User: An arginine, flanked by an aspartate and a glutamine on one strand, stands out at this site on the transcriptional repressor SdpR. How would an antibody Fv fit it?

Target: MPPTSKSNDIFSAIAEPNRRGLVSLLARLGPMTVGAIVESTELSQPSVSKHLSVLFEVGVVSVDRQGKHRIYKLEAAKLKAVYDWSKSFESLWDHQLARIKTKAESRAFEARKNN

Starting Fv: VH: EVKLHQSGAELVNPGASVKISCKAPGYDLTKQYTEWVKQRPGHGLEWIGEIKPETGKTNYNEKFKDKATFTADTSSNTAYMQLSSLTSDDSAVYYCAKVRFSYWGQGTTVTVSS VL: DIELTQSPSSMYASLGERVTITCKASQDIDDELNWFQQKPGKSPKTLIYHASMLRDGVPSRFSGSGSGQDYSLIISSLEFEDMGIYYCLQDDSLPDTFGGGTKLELK

Folding the sequences together gives this model.
Amino acid sequence: MPPTSKSNDIFSAIAEPNRRGLVSLLARLGPMTVGAIVESTELSQPSVSKHLSVLFEVGVVSVDRQGKHRIYKLEAAKLKAVYDWSKSFESLWDHQLARIKTKAESRAFEARKNN
Amino acid sequence: EVKLHQSGAELVNPGASVKISCKAPGYDLTKQYTEWVKQRPGHGLEWIGEIKPETGKTNYNEKFKDKATFTADTSSNTAYMQLSSLTSDDSAVYYCAKVRFSYWGQGTTVTVSS
Amino acid sequence: DIELTQSPSSMYASLGERVTITCKASQDIDDELNWFQQKPGKSPKTLIYHASMLRDGVPSRFSGSGSGQDYSLIISSLEFEDMGIYYCLQDDSLPDTFGGGTKLELK
């Protein structure tokens, strides 16, 4: 079954392009404040704060509180559900084994004919 | 669905200590703060403080700094709150919560005998 | 500490009525305002986070609005199951603080 039925609803959280952009940014630059994220994107502070709240609710990001400041960190392990779902289709992309089997069967058939 | 399980009700004498546990079976939430909240009968909710199990970082409400002590055991995915020097004012239901209060435990009733 | 003042402290409302509960902060809390519902004998349940974001599984008749210091929880059409106590909480600045609560009863 696809992991989209899990209570965290991670697929909805990353469906929005700006939220995927924030995930990628945090993966590249490490933990960041909202201010630092705003400076690194074309998004307004209200938009960044809203997107981070959505990602936080599903656990894709975590927060560390230092006085008034919030430092957001990517929780990459939470993305495994997306990876596992995509990987479940891997056998549909790999037809190399079928081609190898066909060649082996053809060689065995030809060998029997020579007897 | 995440379910937080707290330890059972406590009936204790004044001056004693109790230790309340909060566990999230089947979910690794060690990177998320565990929040602790007090509710007395007929009163509202009071934030006691929080602990991030992974790092041991704590933030205490100053009101409870000398009353509550937070610890965590990441290997068992369990957070603890110890309440010391109990008085009748400490009789309350205590909740844990995680993911900025998105998931709540069932509550632990502490009754301090008068 | 940031003080949250909830209004009203209690109210009666009829089924189908639009209900508004307010929460005023003593300073700007940058939309870091959450709303909870607590039914008798039960743990609190989160309805709204970040002032206006509806949590999954919460009926669409609930909404949150506001900014700065002034926030509201709105129930567009009251249902029987909505009775209980409603709390706001700010988590903008430590320590986190709750409002005093609003008891909502069926008329």

Model: The starting Fv has no reliable pose, so its contacts are unknown. All structures and outcomes here are computed, with each effect inferred by comparing modelled interfaces rather than measured. HC and LC denote the binder's heavy and light chains, each numbered sequentially. Every design is made from and compared with the template, the best so far.

User: Is HC Y33W/E50D with LC D56L predicted to strengthen or weaken binding?

Model: Predicted to weaken it. Neither version docks convincingly, so no contacts explain why.

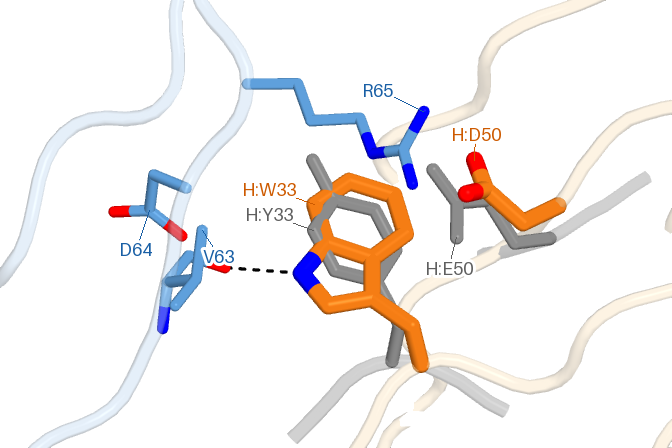
HC Y33W/E50D with target V63, D64 and R65; close-ups show old side chains gray, new ones orange and target residues blue. These views use one predicted model apiece and draw its polar contacts as dashes; a bond that most other predictions lack is treated as absent in the text.

User: Comment on HC E54S/S102G with LC D91R.

Model: It disfavours predicted binding. Two acids go and an arginine arrives, but the placement remains uncertain.

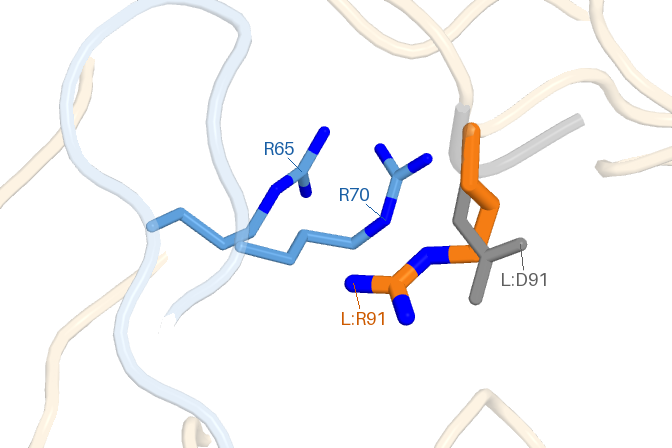
LC D91R with target R65 and R70.

User: Would HC E50Q/S102A with LC E32D/D56V make the binder better?

Model: Probably not; the prediction looks worse, again without a dependable pose.

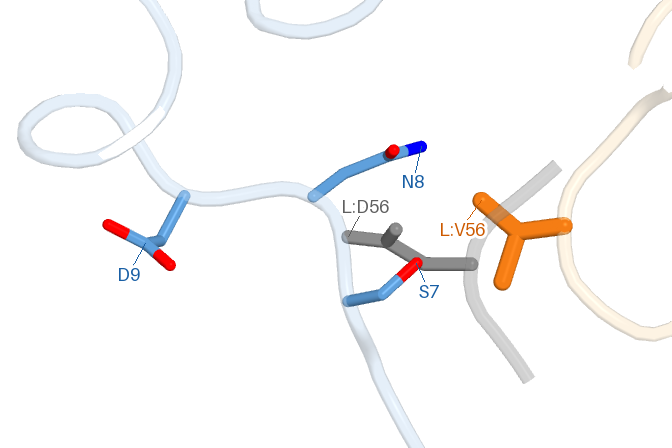
LC D56V with target S7, N8 and D9.

User: Does HC Q32T with LC D92M/S93E weaken or strengthen binding?

Model: It weakens modelled binding. The interface is too uncertain to single out one change.

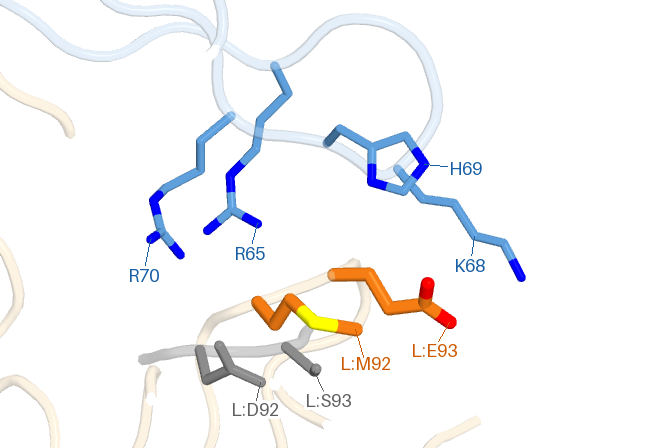
LC D92M/S93E with target R65, K68, H69 and R70.

User: Would HC K31P/K57L/R100M with LC D30N hurt?

Model: Yes, it's predicted to hurt. Removing three positive charges and one negative yields no settled pose.

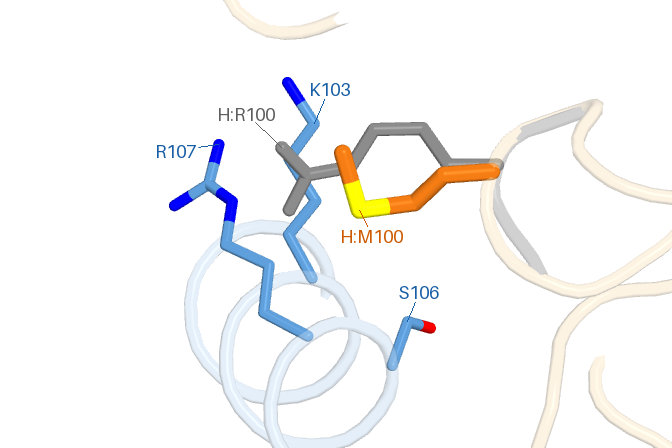
HC R100M with target K103, S106 and R107, the old binder overlaid on the new pose.

User: Is LC Y49L/D91E expected to strengthen or weaken binding?

Model: To weaken it, in the prediction. Docking stays unresolved, leaving the cause open.

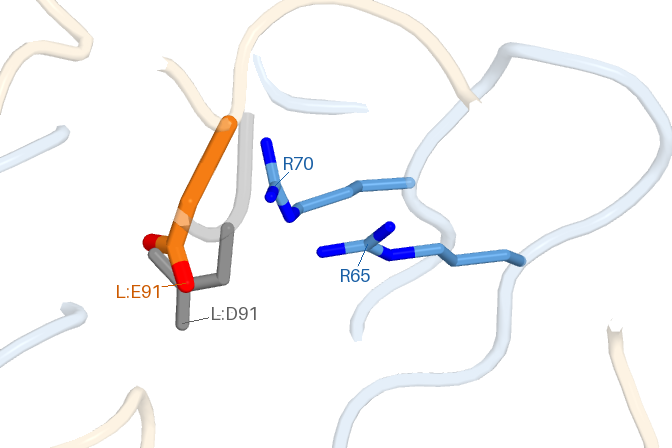
LC D91E with target R65 and R70.

User: Comment on LC H50D/D91E/D92T/S93D.

Model: It disfavours computed binding, and there are no trustworthy contacts to interpret. The starting Fv remains the template.

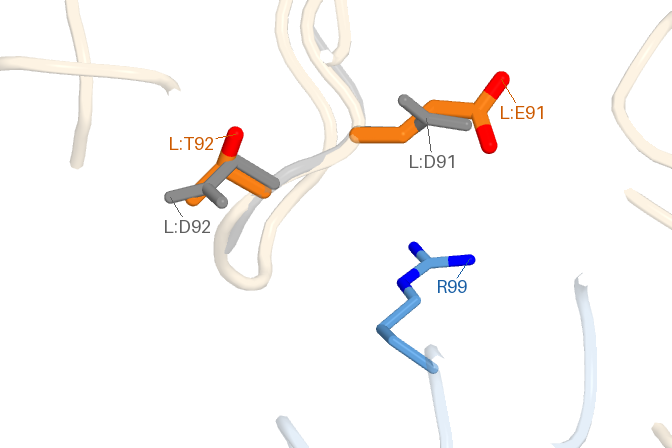
LC D91E/D92T with target R99, the old binder overlaid on the new pose.

User: Would HC V99Q, in CDR-H3, with LC D56E make the binder better?

Model: Probably, yes: the prediction is far better, and this becomes the template. A credible pose emerges, in which HC Q99 hydrogen-bonds to the backbone of target F56 and E57 and rests against F56. LC E56 makes no lasting contact. Glutamine's amide can satisfy backbone groups as valine cannot, a plausible anchor, although the two changes come together.

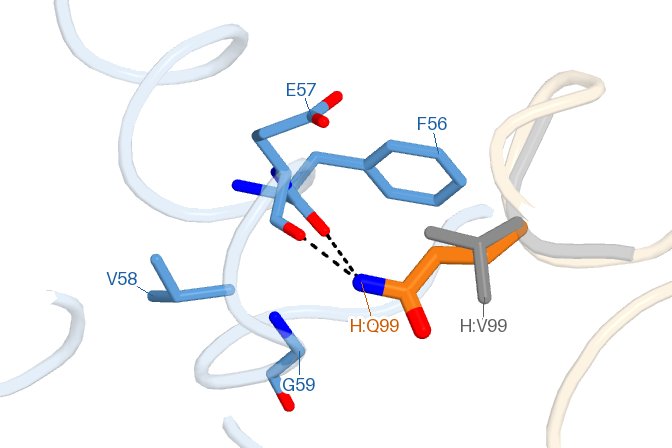
HC V99Q with target F56, E57, V58 and G59.

User: HC Y33 hydrogen-bonds to target D64, and LC L94 lies against target R65. Does HC Y33F with LC L94A weaken or strengthen binding?

Model: It weakens predicted binding. HC F33 only grazes target V63 and D64, and LC A94 hardly reaches R65. Losing a hydroxyl and leucine's bulk probably outweighs the gains: a salt bridge from HC K52 to D64, and contacts from HC Y103 to target K6.

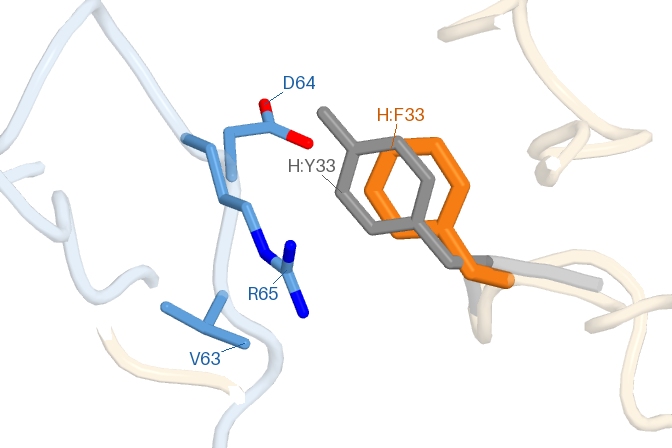
HC Y33F with target V63, D64 and R65.

User: HC Q99 holds the backbone of target F56 and E57, while LC E56 has no steady partner. Would HC Q99N with LC E56D hurt?

Model: Yes, it's predicted to hurt. HC N99 bonds to E57's backbone and packs there, but loses F56. LC D56 also lacks a partner, so the likely explanation is that asparagine is one carbon too short.

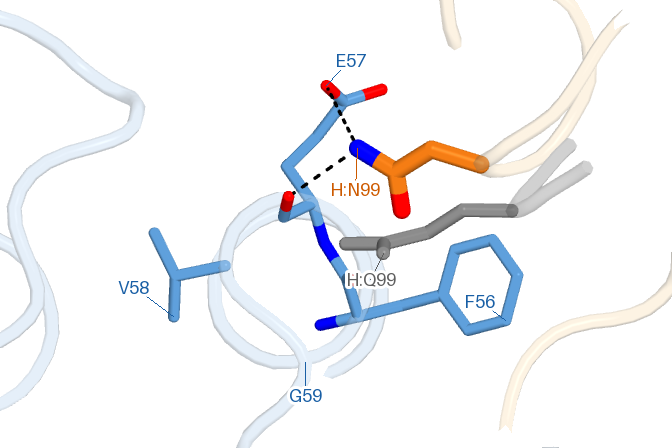
HC Q99N with target F56, E57, V58 and G59.

User: HC E54 makes no lasting contact either. Is HC E54D/Q99G with LC E56D predicted to strengthen or weaken binding?

Model: Predicted to weaken it. HC G99 merely brushes target F56, and HC D54 stays unengaged. HC K52 loses its bond to target V63's backbone, and LC H50 its packing against target S53. LC D56 now hydrogen-bonds to target S5 and the backbone of K6 and S7, but these additions apparently cannot offset the central losses.

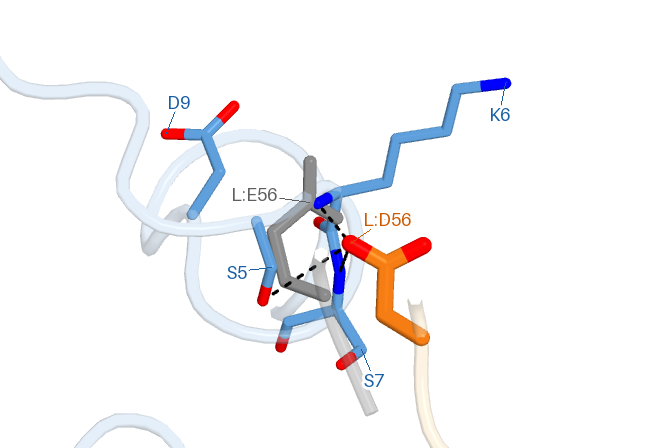
LC E56D with target S5, K6, S7 and D9.

User: HC D28 has no steady partner, HC K31 leans on target E75, and LC M53 on target K50. Comment on HC D28A/K31S with LC M53I.

Model: It favours predicted binding and becomes the template. HC S31 hydrogen-bonds to E75, LC I53 keeps the K50 contact, and HC A28 remains unengaged. HC E54 gains a salt bridge to target K73, though it also approaches the like-charged E75. The new polar bonds may account for the gain, but no change is isolated.

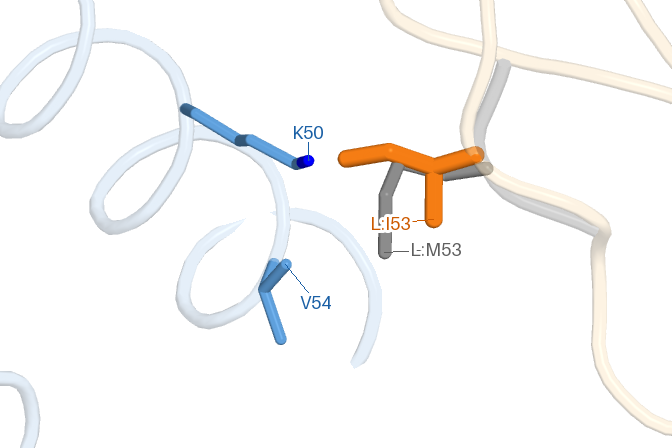
LC M53I with target K50 and V54.

User: HC S31 bonds to target E75, HC Y33 to target D64 and R65's backbone, and HC S102 to target E57. HC R100 lies against target F56, near target R70. Would HC S31G/Y33H/R100G/S102F make the binder better?

Model: Probably, yes; the prediction improves, and all four carry forward. HC F102 packs against F56 and E57, while HC H33 bonds to target V63's backbone and contacts D64. Both glycines make only glancing contact.

HC E35 gains a salt bridge to R65, HC K52 trades its V63 bond for a bridge to D64, and HC A28's backbone bonds to target K78. HC E54 leaves both K73 and E75. Relieving repulsion between the two arginines while covering F56 with an aromatic ring plausibly helps, though the credit is shared.

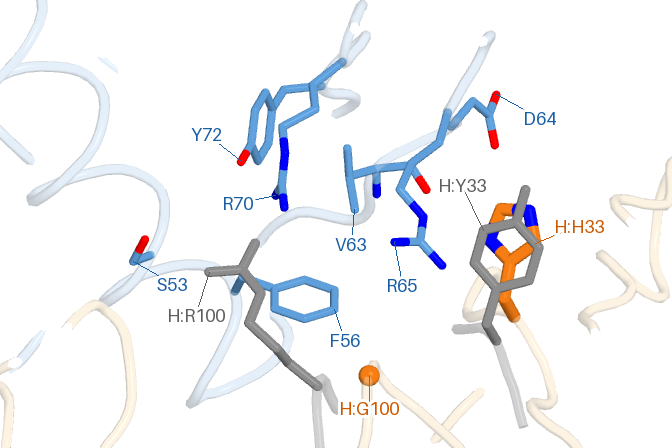
HC Y33H/R100G with target S53, F56, V63, D64, R65, R70 and Y72.

User: HC K57 skims target R65 and Q66, LC D30 forms a salt bridge with target K68, and LC S93 grazes target G67 and K68. Does HC K57N with LC D30E/S93D weaken or strengthen binding?

Model: It strengthens modelled binding, giving a new template. LC D93 packs against K68 and bonds to its backbone, while LC L94 gains packing and a backbone-to-backbone bond with G67. LC E30 loses the bridge, and HC N57 has no steady contact. A closer fit between CDR-L3 and this target loop may more than repay the lost bridge.

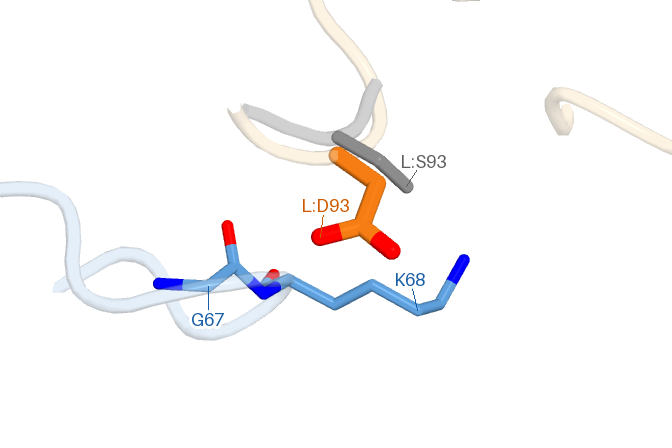
LC S93D with target G67 and K68.

User: HC F102 covers target F56 and E57, and LC E32 pairs with target R70. Framework residue LC Y49 lies on target S53, V54 and E57, while LC H50 contacts target S49, K50 and S53, hydrogen-bonding to the last. Would HC F102W with LC E32I/Y49N/H50K hurt?

Model: Yes, it's predicted to hurt badly, and the pose is no longer reliable. The design removes an acid paired with R70, shrinks a ring lying on the helix, puts lysine near target K50 and enlarges another ring. Any of these could contribute.

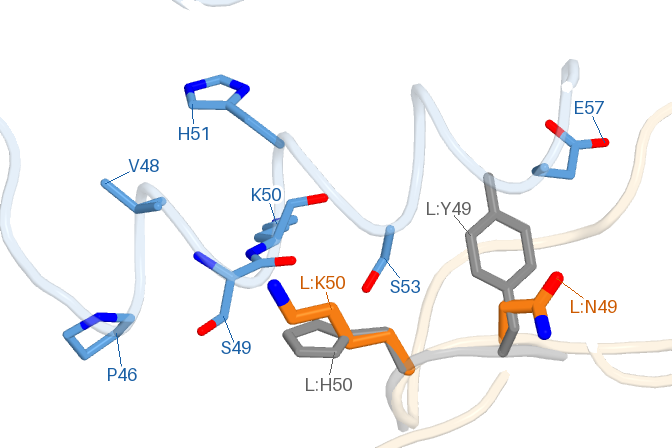
LC H50K/Y49N with target P46, V48, S49, K50, H51, S53 and E57, the variant overlaid on the earlier design's pose.

User: LC Y49 has those same helix contacts, LC D91 holds target R70 by a salt bridge and a backbone bond, and LC L94 meets target R65 and G67. Is LC Y49F/D91Y/L94Y predicted to strengthen or weaken binding?

Model: Predicted to weaken it. LC F49 loses target V54, and LC Y94 loses G67. LC Y91 bonds through its backbone to R65 and R70 but cannot form the salt bridge. Although LC D92's backbone gains a bond to R70, HC E35 loses its R65 bridge, and HC N59 and LC D93 lose their bonds to the target's backbone. Bulky rings probably disturb this charged network.

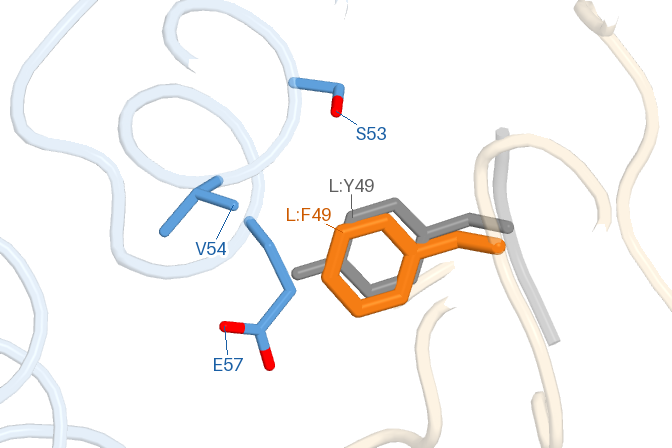
LC Y49F with target S53, V54 and E57.

User: Which design is best overall, and what does this target want?

Model: The best is the template that last gains HC K57N with LC D30E/S93D. It has a confident modelled interface and is predicted to bind far better than the start.

Final Fv: VH: EVKLHQSGAELVNPGASVKISCKAPGYALTGQHTEWVKQRPGHGLEWIGEIKPETGNTNYNEKFKDKATFTADTSSNTAYMQLSSLTSDDSAVYYCAKQGFFYWGQGTTVTVSS VL: DIELTQSPSSMYASLGERVTITCKASQDIEDELNWFQQKPGKSPKTLIYHASILREGVPSRFSGSGSGQDYSLIISSLEFEDMGIYYCLQDDDLPDTFGGGTKLELK

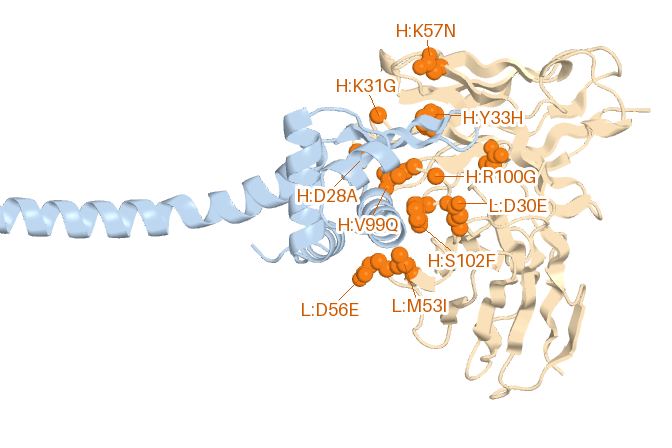
The final complex, with the target pale blue, the binder pale orange and side chains that differ from the start as orange spheres.

The predictions favour acids around the target's basic strand and loop residues. HC E35, HC E50 and LC D96 pair with R65, LC E32 and D91 with R70, and LC D92 with K68. HC K52 supplies the opposite charge for target D64.

Along the target's helix, they favour glutamine at HC 99 to reach the backbone of F56 and E57, with rings at HC F102, LC Y49 and LC H50 for packing. Polar side chains at HC Q32, H33 and N59 and LC D93 bond to the target's backbone, and leucine at LC 94 fits against R65 and G67.

They argue against shortening HC 99, removing the acids beside target R70, crowding CDR-L3 with aromatics or placing positive charge near the target's arginines. Because every design combines changes, these preferences are inferences rather than isolated effects.